The site on the lipocalin-like domain-containing protein from Capnocytophaga canimorsus posed a problem of mixed chemistry. Its strands and helices presented many nonpolar side chains, but the same surface held lysines, an arginine and acidic loop residues, which are costly to take out of water without a polar partner.

Target sequence: MNKLTVFIFVLLLGCQKLPSVQKTDLLGVWQLEAIRVGGKAINLSGKPMDLGNCLSQATLTFKENNVKITAYPTAYDCEDSEVIENELPYEIKKNEIILAGKKVHKIIKGKLVMETQRDGLTYLTIYKKVSS

Starting nanobody (VHH): QVQLVESGGGLVQAGGSLRLSCAASRSTFSFYTMGWYRQAPGKQRELVADISTSGSTNYADSVKGRFTIARDNAKNTAYLQMNSLKPEDTAVYYCNAEYPLLSPAELWGQGTQVTVSS

Every structure and binding effect described here was computed, and none was measured. Numbering is sequential along each chain and follows no antibody scheme.

Initially, binder CDR3 lay against target I35, L55, I69, I84 and Y123, CDR2 met target R118 and D119, and CDR1 faced the target loop around E82. Each round mutated the working design, meaning the best binder so far.

## Round 1: E98G

E98G removed a CDR3 side chain that formed a salt bridge with target K103. In the prediction, the mutant looked like a step backward, and it was dropped. No reliable complex emerged. Losing the charge pair was a likely cause, though glycine may also have loosened the loop.

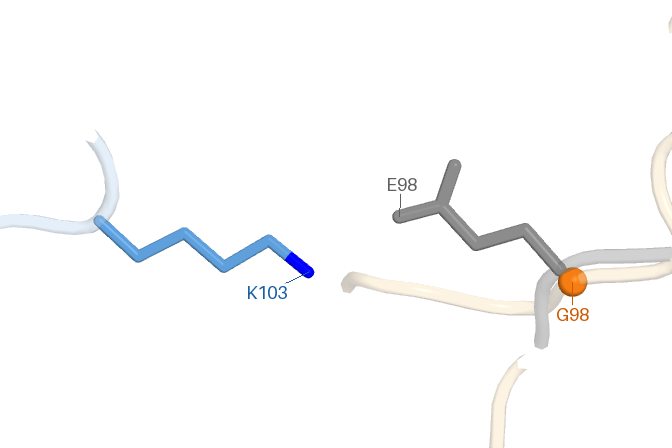
E98G is laid onto the earlier pose near target K103, with the old side chain gray, the new residue orange and the target blue. Only one of the repeated predictions is pictured each time, with dashes for its possible hydrogen bonds; the text goes by what most predictions agree on, which may be fewer bonds.

## Round 2: I51L/S54L

In CDR2, I51 grazed target R118 and S54 hydrogen-bonded to target D119. For I51L/S54L, the model expected binding to fall, so neither was kept. The binder could not be placed with confidence. Leucine cannot hydrogen-bond through its side chain, which made S54L a plausible but unisolated cause.

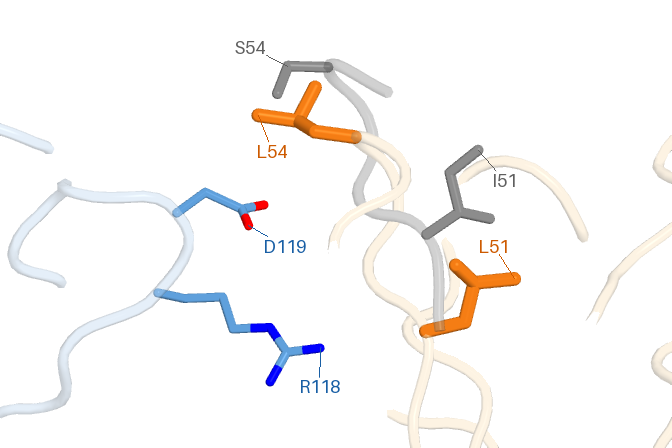
I51L/S54L is shown with target R118 and D119.

## Round 3: S27F/Y99M

S27 in CDR1 hydrogen-bonded to target Y76, while Y99 in CDR3 rested on target P73 and I84. Predicted affinity after S27F/Y99M stood about level with that of the working design, which was retained. In a shifted pose, F27 met target P73, M99 met target L55, and binder V2 and T28 left target E82. The new contacts apparently offset those lost.

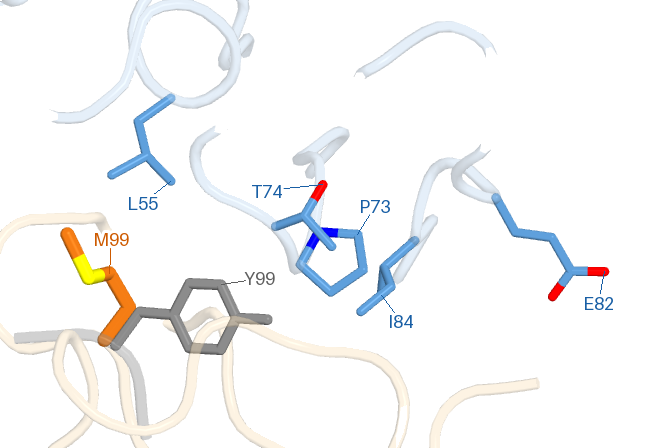
Y99M is shown with target L55, P73, T74, E82 and I84.

## Round 4: T33Q/S103Y

T33 in CDR1 lightly touched target R118, as S103 in CDR3 did target K103 and M114. The T33Q/S103Y mutant had diminished predicted binding and was set aside. It gave no dependable pose. Both replacements were larger, so crowding was possible at either position.

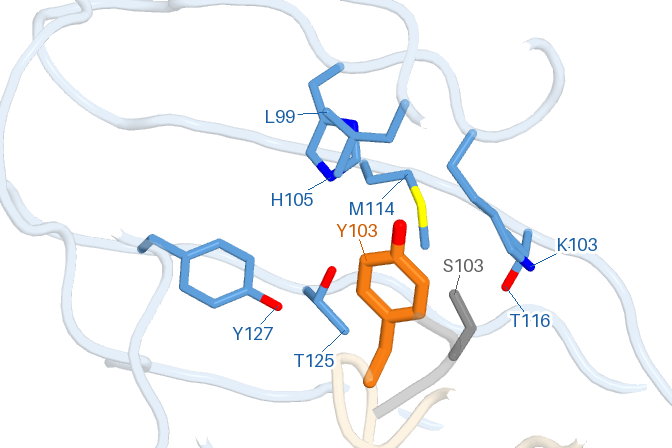
S103Y is shown among target residues including K103, H105, M114 and Y127.

## Round 5: I51V/P100Y

I51 in CDR2 and P100 in CDR3 only brushed target R118 and Y123, respectively. I51V/P100Y was expected to raise affinity for the target, and both mutations were carried forward.

V51 made no consistent contact, and Y100 just reached target L51 and Y123. Elsewhere, binder F31 gained target L51, binder L102 traded target A58 for T125, and binder P104 traded target I69 for M114. The benefit may have come from this repacking, and neither mutation could be credited alone.

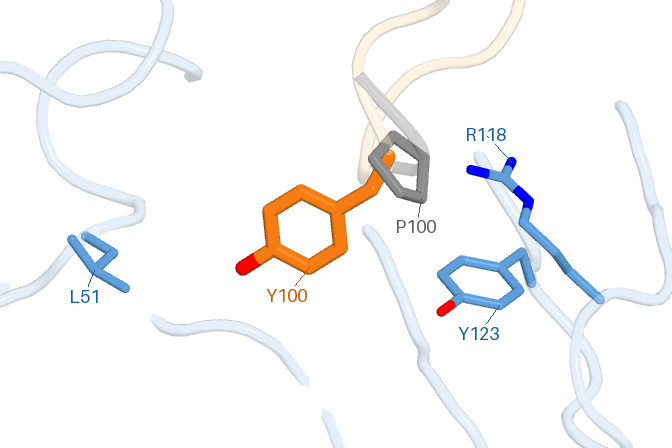
P100Y is shown with target L51, R118 and Y123.

## Round 6: F31K/S103P

F31 in CDR1 lay against target L51 and T74, while S103 in CDR3 still skimmed target K103 and M114. The modelled F31K/S103P mutant looked like an improvement and became the working design.

P103 settled against those same two residues, while K31 found no lasting partner. The binder S56 backbone gained a hydrogen bond to target R118, and binder E106 lost a salt bridge to target K103. Proline plausibly supplied compact nonpolar contact and a stiffer loop, although its effect was not separated from that of F31K.

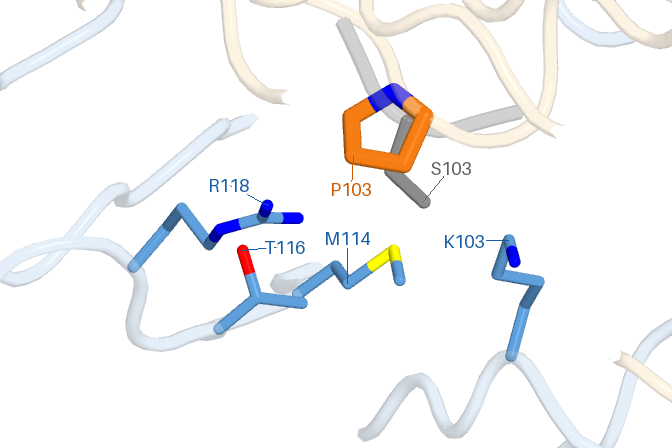
S103P is shown with target K103, M114, T116 and R118.

## Round 7: R26Q/Y32M

In CDR1, R26 hydrogen-bonded to the target D80 backbone and leaned on target E82. Binder Y32 hydrogen-bonded to that glutamate and lay against both it and target I84. For R26Q/Y32M, the model expected binding to fall sharply, and the pair was discarded. No trustworthy pose remained, perhaps because two supports on the acidic loop changed together.

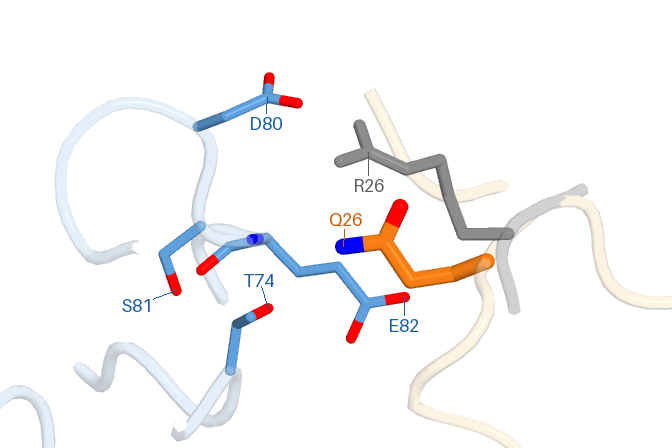
R26Q is laid onto the earlier pose beside target T74, D80, S81 and E82.

## Round 8: E98R/L101F

In CDR3, E98 paired with target K103, and L101 sat against target I35 and Y123. Computed affinity after E98R/L101F stood far below that of the working design, which stayed unchanged. The binding geometry was uncertain. Arginine would face a like charge, consistent with a need for the acid removed in round 1, but the bulkier phenylalanine could also have contributed.

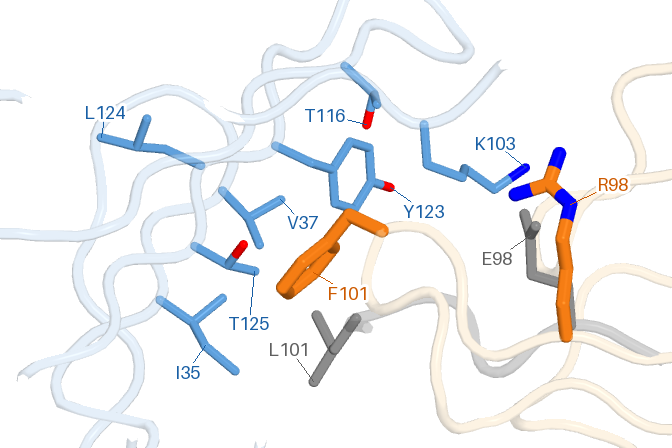
E98R/L101F is laid onto the earlier pose near target residues including I35, K103 and Y123.

## Round 9: S52D/N58P

In CDR2, S52 contacted target R118 and hydrogen-bonded to target D119, whereas N58 had no regular partner. The S52D/N58P mutant showed greatly diminished binding in the model and was not kept.

Neither new residue held a target contact. Binder S56 lost hydrogen bonds to target R118 and D119, although binder E106 regained target K103. The new aspartate may have been repelled by target D119, or proline may have distorted the CDR2 backbone.

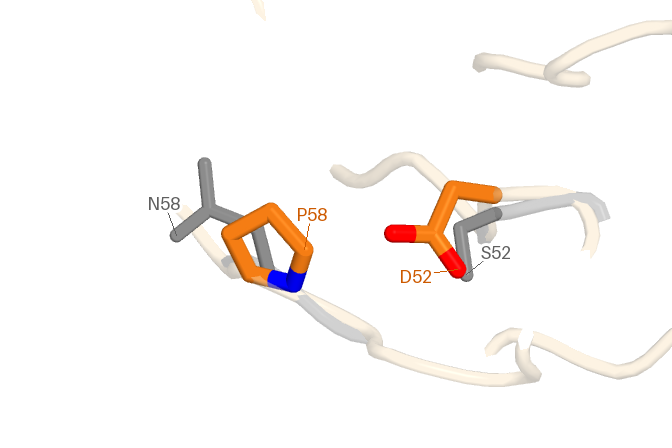
S52D/N58P is shown with the old binder laid onto the new pose and no target residue near enough to draw.

## Round 10: D50Y/L102I

D50 in CDR2 formed a salt bridge with target R118, and L102 in CDR3 pressed against target L32 and T125. D50Y/L102I was expected to lower affinity substantially, so the working design stood. The model offered no convincing complex. Replacing an acid with a bulky neutral ring was the more drastic change, but this round could not apportion the loss.

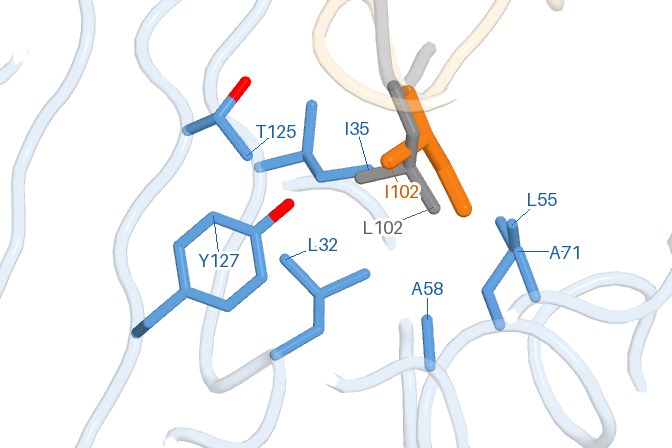
L102I is shown among target residues including L32, L55, T125 and Y127.

## Round 11: A105S

A105S added a hydroxyl to a CDR3 methyl group that rested on target I84. Frankly, the mutant looked like a large step backward in the prediction, and alanine stayed. With no reliable pose, the reason could only be inferred: a hydroxyl against isoleucine would give up water without gaining a hydrogen bond from that side chain.

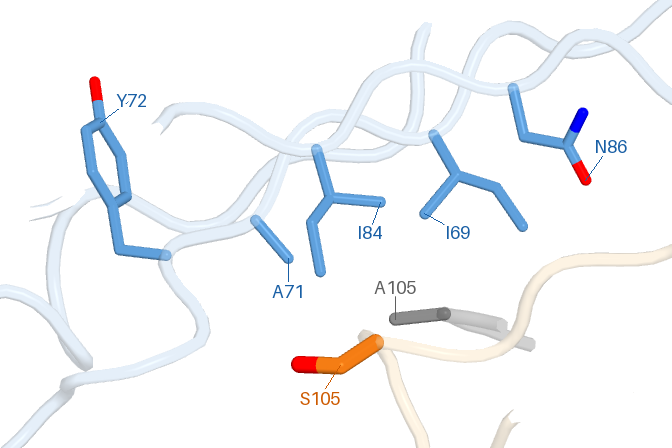
A105S is shown with target I69, A71, Y72, I84 and N86.

## Round 12: Y99F

Y99 in CDR3 now lay against target L55 and P73 and hydrogen-bonded to the latter's backbone. For Y99F, the model expected binding to rise, and the mutation was adopted.

F99 kept both packing partners and added target I84. Binder K31 took up a hydrogen bond to the target P73 backbone, and binder E106 paired with target K103. Removing the hydroxyl probably let the ring fit this nonpolar patch better while lysine satisfied the backbone.

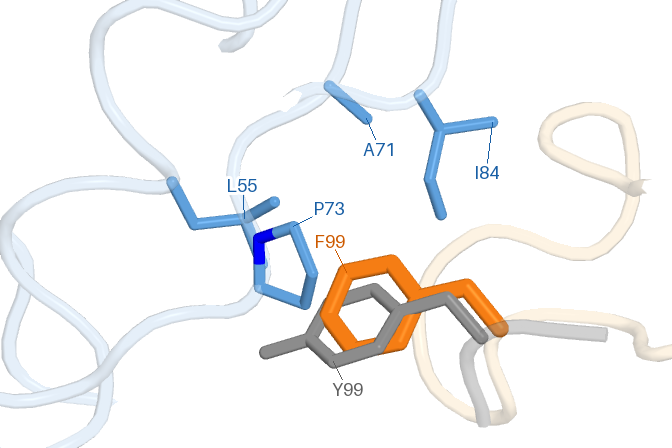
Y99F is shown with target L55, A71, P73 and I84.

## Round 13: R26N/F99V

R26 in CDR1 leaned on target E82, and F99 in CDR3 spanned target L55, P73 and I84. Predicted affinity after R26N/F99V stood far below that of the working design, and both were dropped. No clear pose resulted. Valine was probably too short to span the patch, though losing arginine beside an acidic loop, as in round 7, may also have mattered.

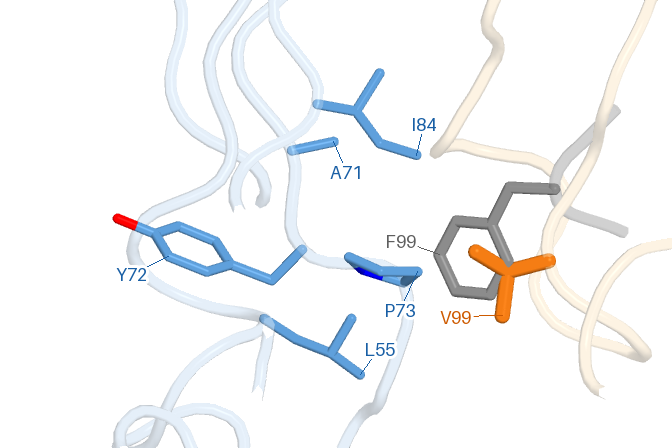
F99V is shown with target L55, A71, Y72, P73 and I84.

## Round 14: Y32N

Y32 in CDR1 hydrogen-bonded to target E82 and covered target I84. The Y32N mutant had greatly diminished predicted binding and was rejected.

N32 held no steady contact, and the pose shifted. Binder S52 and S54 lost target D119, and binder K31 lost the target P73 backbone, while binder Y37 and N96 met target K102. The ring therefore seemed to help orient the whole nanobody.

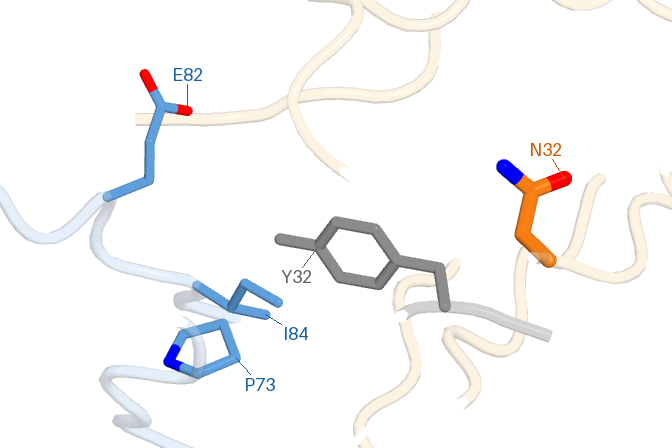
Y32N is shown with target P73, E82 and I84.

## Round 15: L102I

L102I moved the branch point of the CDR3 side chain lying against target L32 and T125. It was expected to raise affinity and was carried forward.

I102 made only light contacts with target L32, L55, A58, A71 and Y127, which did not clearly explain the gain. The result pointed to D50Y as the liability in round 10, although the background had since acquired Y99F.

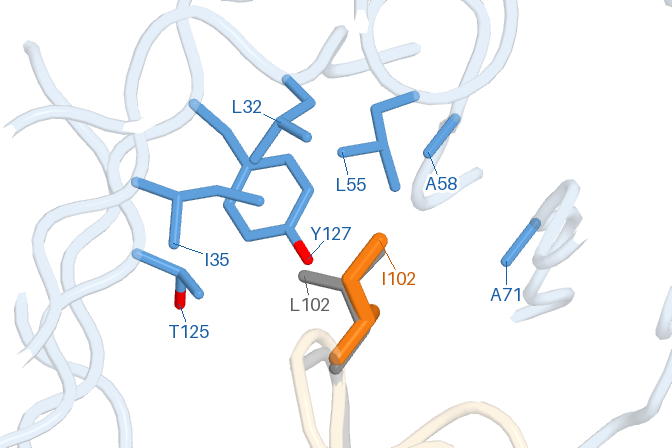
L102I is shown among target residues including L32, L55, A58, A71 and Y127.

## Round 16: T33L/D50L

T33 in CDR1 grazed target R118, the salt-bridge partner of D50 in CDR2. The computed T33L/D50L mutant looked like a major step backward and was discarded. Its placement was unresolved. Leucine resembles aspartate in shape but lacks its charge, suggesting that the arginine needed an acid, though T33L was not excluded.

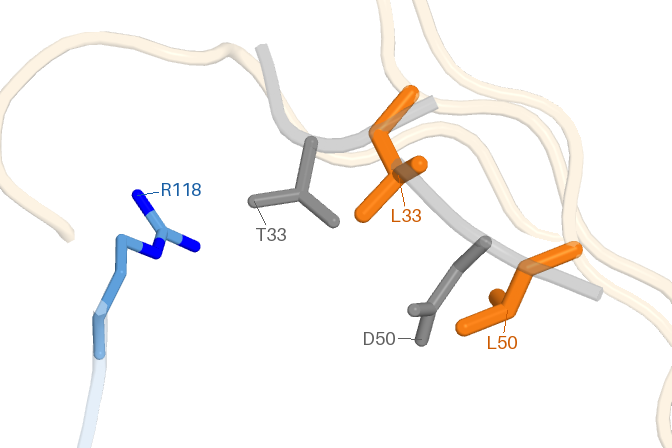
T33L/D50L is shown with target R118.

## Round 17: D50G

D50G removed the CDR2 side chain paired with target R118. For this mutation, the model expected binding to fall steeply, and aspartate was retained. Again there was no credible pose. This single change isolated the position, and the missing salt bridge offered one explanation common to the glycine, leucine and tyrosine variants.

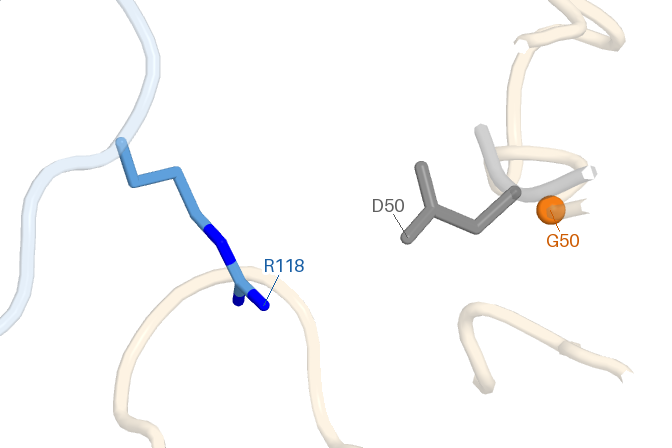
D50G is shown with target R118.

## Round 18: Y32N

Y32N was repeated with I102 in place, when Y32 in CDR1 lay on target I84 without its hydrogen bond to target E82. Predicted affinity stood far below that of the working design, so tyrosine stayed. The binder adopted a different pose in which N32 had no stable contact. This suggested that the ring's packing mattered even without the hydrogen bond.

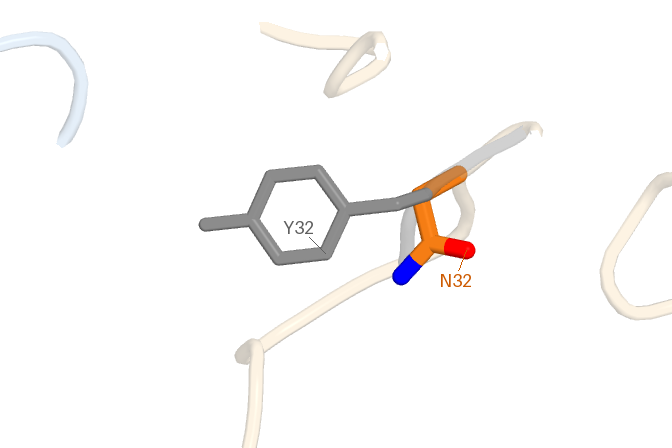
Y32N is shown with the old binder laid onto the new pose and no target residue near enough to draw.

## The resulting design and the target's preferences

The best design came from round 15 and carried F31K/I51V/Y99F/P100Y/L102I/S103P. It was predicted to bind far better than the start, with a confidently modelled interface.

Final sequence: QVQLVESGGGLVQAGGSLRLSCAASRSTFSKYTMGWYRQAPGKQRELVADVSTSGSTNYADSVKGRFTIARDNAKNTAYLQMNSLKPEDTAVYYCNAEFYLIPPAELWGQGTQVTVSS

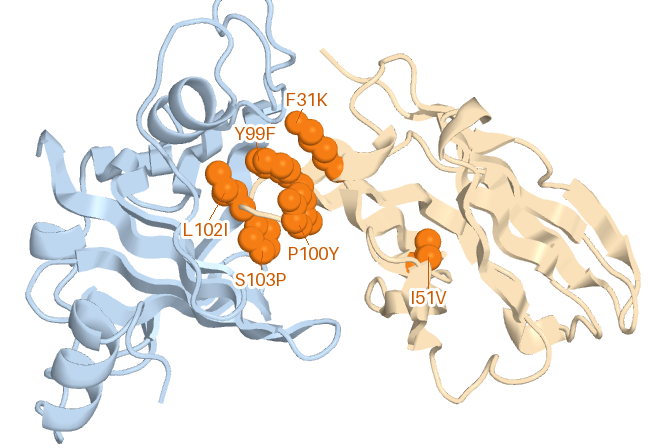
The final complex is shown with the target pale blue, the binder pale orange and the mutated side chains as orange spheres.

The predictions favored a closely fitted nonpolar CDR3. Single mutations supported phenylalanine over tyrosine at binder position 99, against target L55, P73 and I84, as well as isoleucine over leucine at 102 and alanine over serine at 105. Binder Y100 and L101 covered target Y123, while binder P103 and P104 covered target M114. The evidence for binder K31, V51, Y100 and P103 came only from paired mutations.

Around that core, the model favored acids opposite the target's bases: binder D50 for target R118 and binder E98 for target K103. Small hydroxyl side chains at binder positions 52, 54 and 56 hydrogen-bonded to target D119, and the large ring of binder Y32 on target I84 appeared to hold the orientation.

On these predictions, the changes to avoid were removing either acid, shrinking binder Y32 to a small polar residue and adding a hydroxyl at binder position 105. Paired mutations also argued, less firmly, against replacing binder R26, S52 or S54.